Refining a minibinder against a DUF1320 protein

The target is a DUF1320 domain-containing protein from Lentisphaerota.

Target sequence: MGNYLDYGTLEQRMTAVRLQALCNVEGAELTGLAAAVIERAEALVDSFAAVRYQVPMTRNELLEEWTLRIAEYELYKRGPGGAVPEKIRESYRECLDRLADLSAGKLQFSTAVSQPASARGQSLDVPGGESFFDSKSMNGY

Starting binder, 71 residues: MTEEEKENKREARYYLLLALGYFFPEYAEEIIELVDEGKSDEEVVEEVSDKMVDEDDIELLKKLIKAIRSL

Predicted structure:
């Protein structure tokens, strides 16, 4: 579903009951709303990372955690009353600080961070459709 | 600066502007104009801060502007 965060992981973090209460919808509407929140959170992570990295990056636990913190914050903020628990707010602020550090180069991902072996064939293709002319030739000229 | 570095910076700028649109949809165009005019981070925040009541949004905005300017 998402590049860094799946709906199931968000649901486990917040529980289904809490997620439903904050979104005030259920069923397919809940899933759709949560997917949009995940999309926004990932866009924020990518916006800071793109300063120094190709995005989306290889998924890891840190990227998942940052996306979770942003998504959780946004769900509370849009919930009834707009009240965000202090711990959630603090977690969000720390996440923003780390994202700023990433964009500034103060925090770096190791080049040894790679995709799981089962996804090894997955590549970051260049955006756009430039690959269709070299369908079978491997010539180096 | 190489052509590859220019392309990387354009892509980074695209993602940062996208985040502005997601998180500040009502003000994104104004923010971009102020940044392009060379206003300081503080000046941009001050120009839009009376439209923002949430200090967390102001903090996010400051970080996004700083990232844009680092390109």
């Amino acid at each position: 579903m998402g590049n860094y965060l799946d709906y199931g992981t968000l649901e486990q973090r917040m529980t289904a009951v809490r997620l439903q209460a904050l979104c005030n919808v259920e069923g397919a509407e809940l899933t759709g709303l949560a997917a949009a929140v995940i999309e926004r959170a990932e866009a924020l992570v990518d916006s800071f990372a793109a300063v120094r990295y190709q995005v989306p990056m290889t998924r890891n636990e840190l990227l998942e955690e940052w996306t979770l913190r942003i998504a959780e914050y946004e769900l509370y903020k849009r919930g009834p009353g707009g009240a965000v628990p202090e711990k959630i707010r603090e977690s969000y602020r720390e996440c923003l600080d780390r994202l700023a550090d990433l964009s500034a180069g103060k925090l770096q991902f190791s080049t040894a961070v790679s995709q799981p072996a089962s996804a090894r064939g997955q590549s970051l293709d260049v955006p756009g459709g430039e690959s269709f002319f070299d369908s079978k030739s491997m010539n180096g000229y | 600066m190489t052509e590859e570095e220019k392309e990387n910076k354009r892509e980074a700028r695209y993602y940062l502007l996208l985040a502005l649109g997601y998180f500040f949809p009502e003000y994104a165009e104004e923010i971009i104009e102020l940044v392009d005019e060379g206003k300081s981070d503080e000046e941009v925040v001050e120009e839009v801060s009376d439209k923002m009541v949430d200090e967390d949004d102001i903090e996010l905005l400051k970080k996004l502007i700083k990232a844009i300017r680092s390109l």

Every structure and binding effect here is a computed prediction, not a measurement.

How should A12L with D54S bind relative to the starting design, the first parent? Result: likely much worse. The variant has no reliable pose. In the parent, Ala12 on the first helix rests against target Ala50, and loop residue Asp54 pairs with target Lys77. Leucine may crowd the first contact, while serine cannot form the salt bridge.

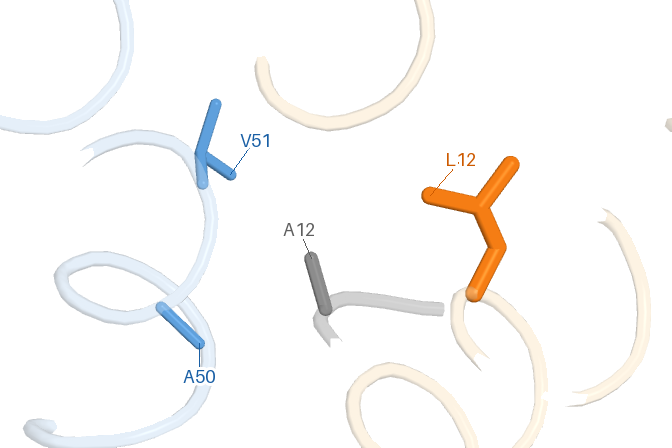
A12L overlaid on the parent's pose near Ala50 and Val51, with the old side chain gray, the new one orange and target residues blue. Only one of the repeated predictions is pictured each time, with dashes for its possible hydrogen bonds; the discussion ignores those that don't recur across predictions.

Does A67M with L71F improve affinity? Result: no, predicted affinity is far poorer. The parent's Ala67, on the fourth helix, touches target Phe48, and its terminal Leu71 touches target Val51. No convincing complex forms, perhaps because the larger side chains do not fit.

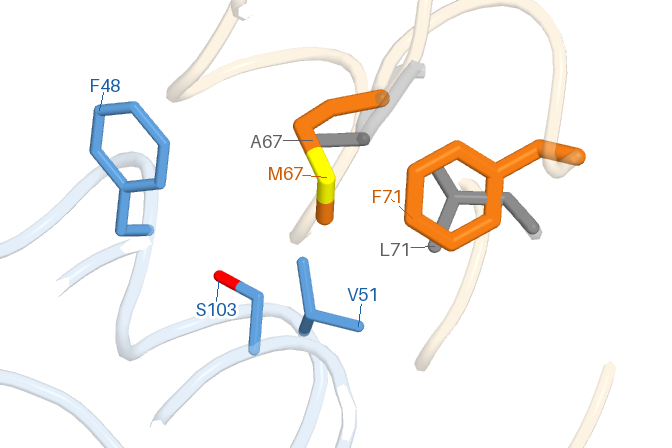
A67M and L71F with target Phe48, Val51 and Ser103.

What is the expected effect of E11L with L60M? Result: much weaker binding. Leu60, on the fourth helix, nestles among target Leu44, Phe48 and Leu96, but methionine keeps only Leu44, suggesting a poorer fit to this hydrophobic patch. Position 11 loses its faint contact with target Gln54, and binder Asn8 loses its hydrogen bond there.

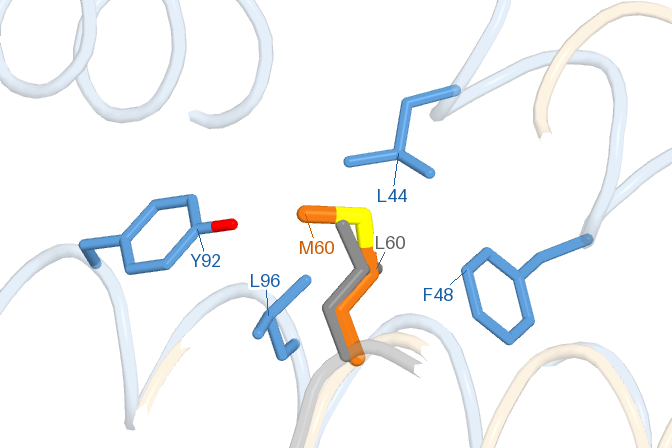
L60M with target Leu44, Phe48, Tyr92 and Leu96.

Would skipping A19V with L60F mean missing a better binder? Result: no, predicted binding declines sharply. Ala19 only grazes target Ala43, Leu44 and Ser47, yet adding bulk there and at Leu60 leaves no dependable pose. Either change could hold the helices off the surface.

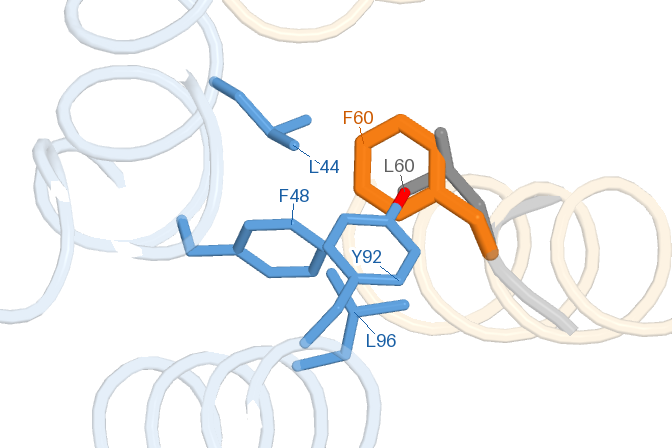
L60F overlaid on the parent's pose near target Leu44, Phe48 and Leu96.

How should D56S, L64V and L71Q compare with the parent? Result: likely far weaker, with no settled pose. Serine cannot reproduce the salt bridges from Asp56 to target Arg89 and Arg93, and may not reach target Tyr73. The other changes shorten the side chain on target Phe48 and put a polar one by target Val51.

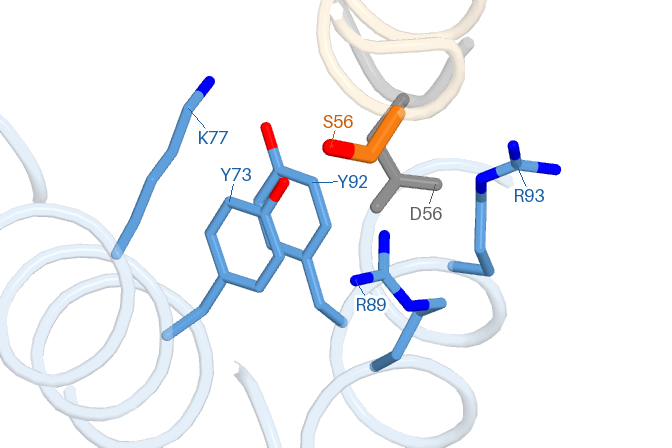
D56S overlaid on the parent's pose near target Tyr73, Arg89 and Arg93.

Does Y22I with M52I improve affinity? Result: yes, predicted affinity is better. On the first helix, Tyr22 hydrogen bonds to target Glu39 and lies against it, Arg40 and Ala43. Ile22 touches just Arg40, adding a backbone hydrogen bond, so a compact side chain may sit better here. Loop position 52 has no lasting contact either way, though it could contribute indirectly. This variant becomes the parent.

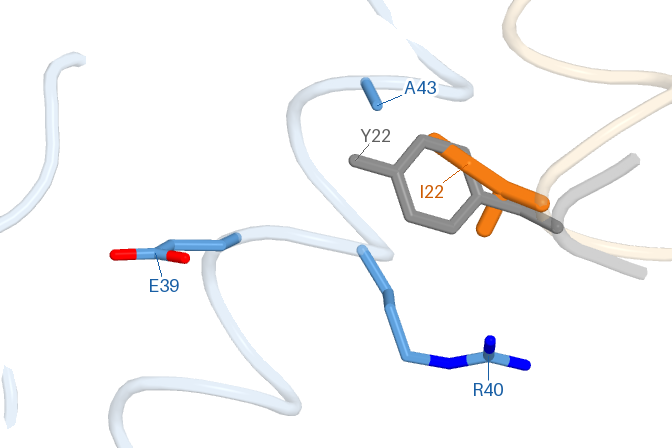
Y22I with target Glu39, Arg40 and Ala43.

What is the expected effect of E4R, L16I and L60H? Result: a large loss of binding. Position 4 stays clear of the target, and Ile16, on the first helix, only brushes the target Ser47 that leucine rests on. His60 keeps all three of leucine's partners, but a polar ring probably suits that greasy patch poorly.

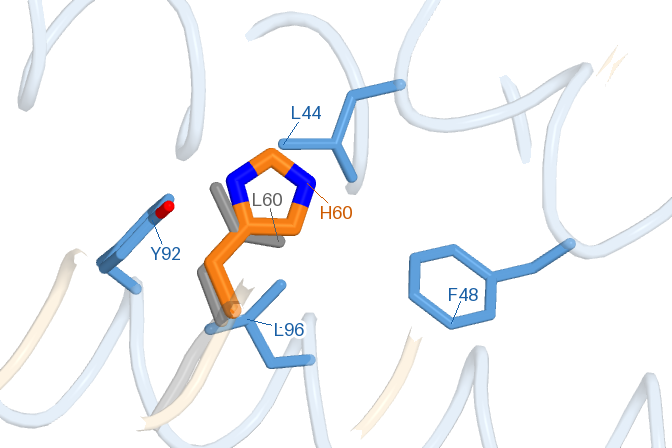
L60H with target Leu44, Phe48 and Leu96.

Would skipping I22V, D56N and L60F mean missing a better binder? Result: no, predicted binding falls steeply and no pose is trustworthy. The changes trim the side chain on target Arg40, remove the charge facing target Arg89 and Arg93, and enlarge Leu60. Both variants with Phe60 fare badly, making it a suspect.

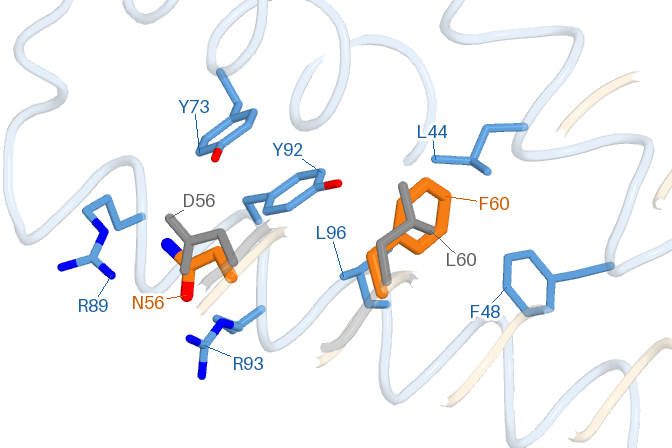
L60F and D56N overlaid on the parent's pose near target Phe48, Tyr73, Arg89 and Arg93.

How should L16Y with E59A compare with the parent? Result: likely much worse. The binder shifts, and Tyr16 loses leucine's hold on target Ser47, perhaps because the ring is too large. Ala59 still touches target Arg93 and removes a negative charge near target Asp97, but any benefit is outweighed.

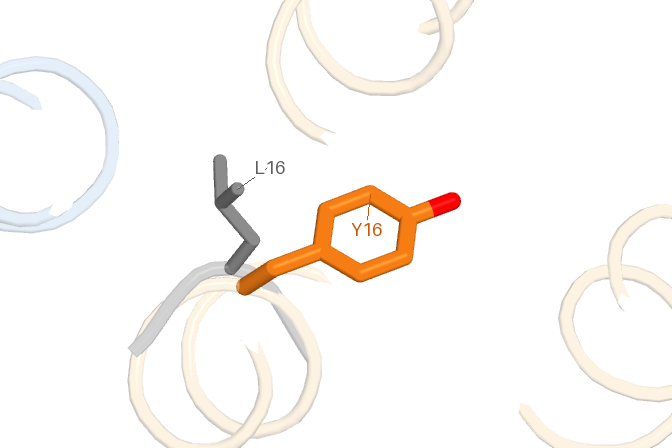
L16Y, with the parent laid onto the new pose and no target residue close enough to draw.

Does L16Y with D57P improve affinity? Result: no, predicted affinity is far poorer, with no credible pose. Tyrosine again replaces the leucine on target Ser47. Proline removes the salt bridge from Asp57 to target Lys77 and may disturb the start of the fourth helix.

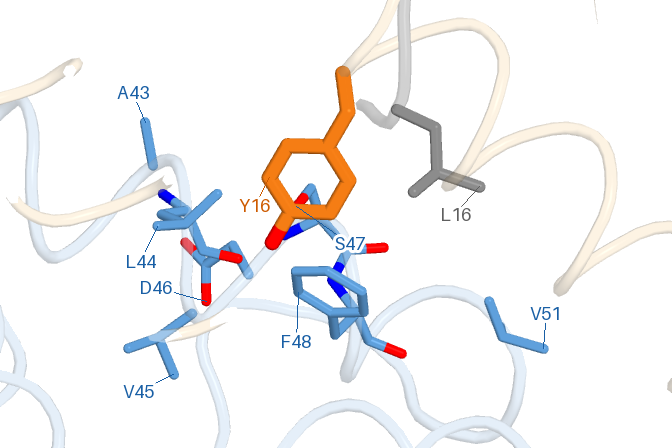
L16Y overlaid on the parent's pose near target Leu44, Ser47 and Val51.

What is the expected effect of L16M, F23M and D56E? Result: much weaker binding. The pose moves, yet Met16 still touches target Ser47, and Met23 keeps phenylalanine's partners, target Arg40 and Leu44. Glu56 retains both arginine salt bridges, and its lost hydrogen bond to target Tyr73 passes to binder Asp54. These contacts do not explain so large a drop.

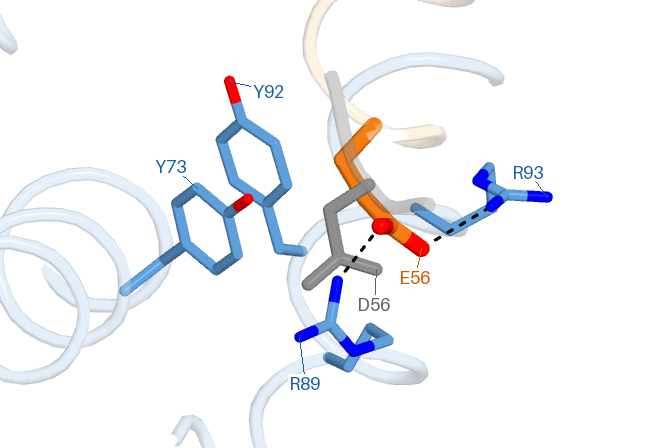
D56E with target Tyr73, Arg89, Tyr92 and Arg93.

Would skipping E4L with L16N mean missing a better binder? Result: no, predicted binding is far weaker. Leu4 finds new contacts with target Ala117 and Ser118, but polar Asn16 hardly reaches target Ser47. Every variant replacing Leu16 does poorly, suggesting that its shape matters more than this new foothold.

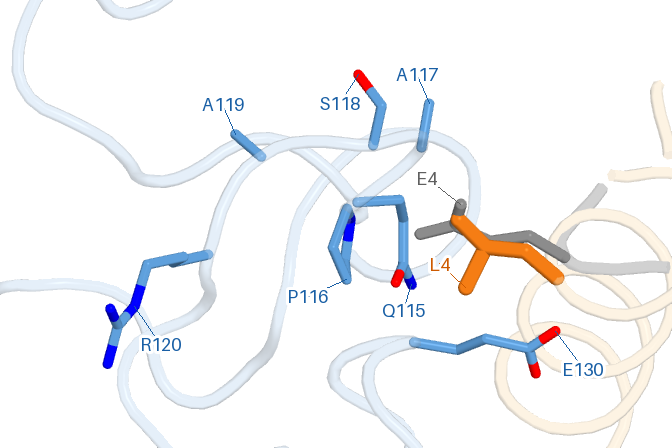
E4L with target Ala117, Ser118 and their neighbors.

How should Y27L with D56L compare with the parent? Result: likely improved. Position 27, on the second helix, stays off the target. Leu56 gives up aspartate's hydrogen bond and salt bridges but lies against target Tyr73, Arg89, Tyr92 and Arg93, whose rings and long carbon stems plausibly welcome a hydrophobic partner. Binder Asp54 takes over the bonds to Tyr73 and Arg89, and binder Glu59 pairs with Arg93. Both changes carry forward into the new parent.

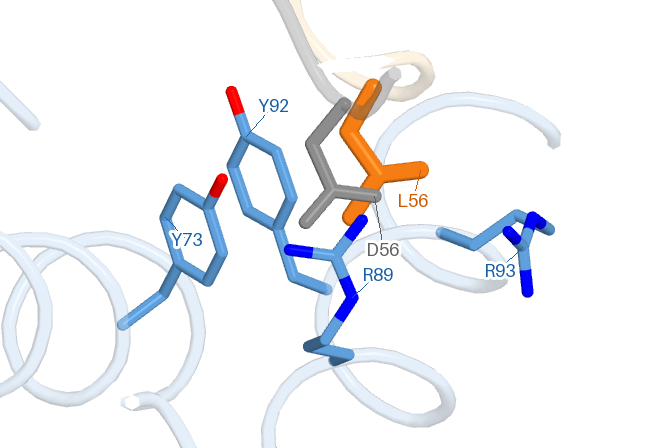
D56L with target Tyr73, Arg89, Tyr92 and Arg93.

Does combining E26K, V53P and D57H improve affinity? Result: yes, predicted affinity is better. The pose shifts, and the binder gathers around the target's last residue, Tyr141. Loop positions 26 and 53, previously without lasting contacts, now touch it, as do binder Phe24, Pro25 and Ile52. His57 trades aspartate's salt bridge with target Lys77 for hydrogen bonds to target Glu74 and Tyr141. Cradling this tyrosine probably explains the gain, though no single change can be credited. This variant becomes the parent.

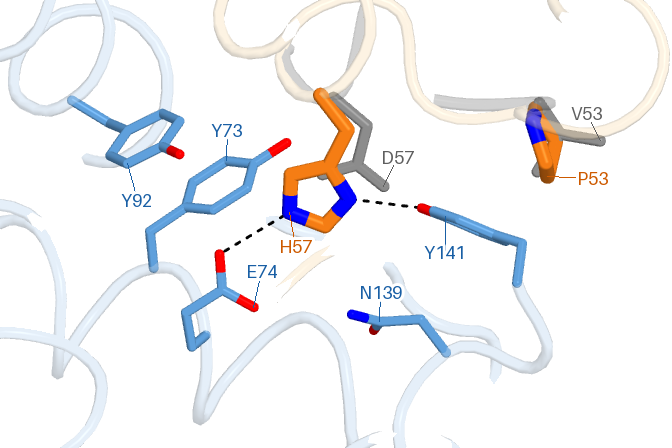
D57H and V53P near target Glu74 and Tyr141, with the previous parent laid onto the new pose.

What is the expected effect of F23H with A67F? Result: a large loss of binding, with no reliable pose. Phe23 lies against target Arg40, Leu44 and Glu74, where histidine offers less hydrophobic surface. Phe67, like methionine earlier, may be too bulky beside target Phe48.

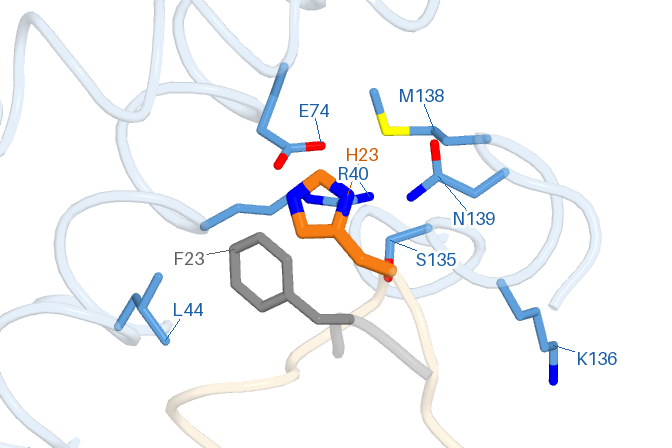
F23H overlaid on the parent's pose near target Arg40, Leu44 and Glu74.

Would skipping N8R, L17V and K51R mean missing a better binder? Result: no, predicted binding is about the same. Arg8 adds a hydrogen bond to the backbone of target Val51, where this parent's asparagine has no lasting contact. Position 17 stays off the target, and binder position 51 still only skims target Tyr141. These positions seem peripheral, and the parent stays.

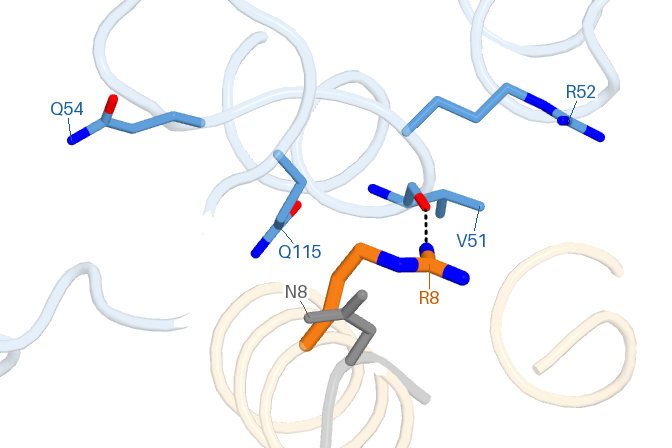
N8R with target Val51, Arg52, Gln54 and Gln115.

How should A12Y with H57N compare with the parent? Result: likely far weaker, with no convincing pose. Tyrosine, like leucine before it, may overfill the space by target Ala50. Asparagine can hydrogen bond, but lacks the histidine ring that rests on target Tyr141.

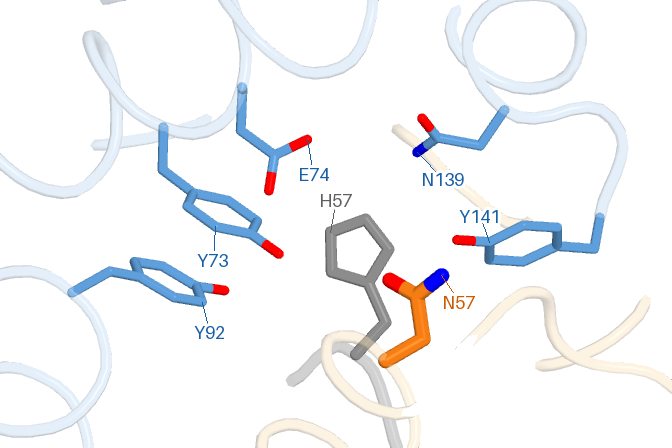
H57N overlaid on the parent's pose near target Glu74 and Tyr141.

Does combining N8H, Y15F and L64D improve affinity? Result: no, predicted affinity is far poorer and the pose is unresolved. Asn8 has no lasting contact to lose, and Phe15 keeps the ring that meets target Ser47, Ala50 and Val55, minus its hydroxyl. The likeliest cause is Asp64, which puts a charge where leucine touches target Phe48.

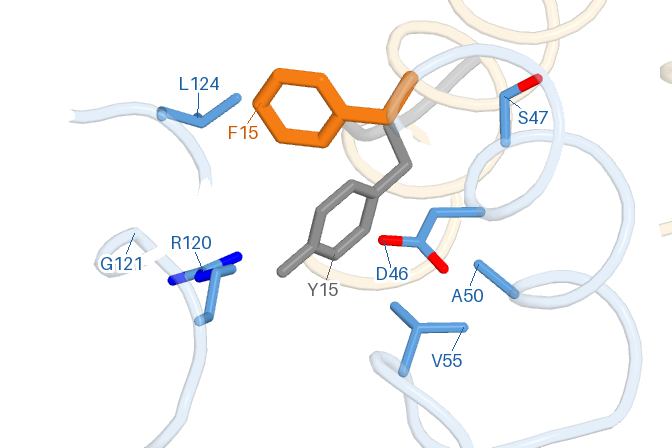
Y15F overlaid on the parent's pose near target Ser47, Ala50 and Val55.

The best design overall carries Y22I, E26K, Y27L, M52I, V53P, D56L and D57H. It has a confidently modelled interface and is predicted to bind far better than the starting design.

Final sequence: MTEEEKENKREARYYLLLALGIFFPKLAEEIIELVDEGKSDEEVVEEVSDKIPDELHIELLKKLIKAIRSL

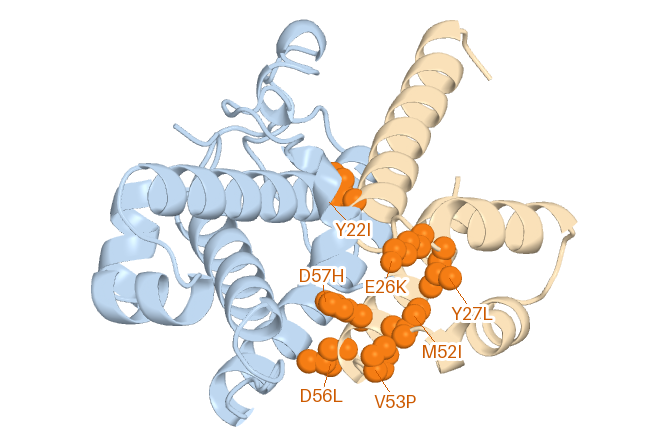
The final complex, with the target pale blue, the binder pale orange and changed side chains as orange spheres.

What does this target want? Since changes always come in groups, preferences at single positions are inferences. The predictions favor a closely fitted hydrophobic core: binder Leu60, Leu64 and Ala67 on target Phe48, with Leu60 also reaching target Leu44 and Leu96. Along the first helix, they favor small Ala12 at target Ala50, Tyr15 and Leu16 at target Ser47, and Ile22 and Phe23 at target Arg40.

Beside that core, they favor hydrophobic Leu56 among target Tyr73, Arg89, Tyr92 and Arg93, with binder Asp54 supplying salt bridges to target Lys77 and Arg89. They also favor enclosing target Tyr141 with binder loop residues 24 to 26, Ile52, Pro53 and a hydrogen-bonding His57.

The things to avoid are extra bulk at binder positions 12 and 67, polar or charged side chains facing target Phe48, and replacing Leu16 or Leu60, even with a close relative.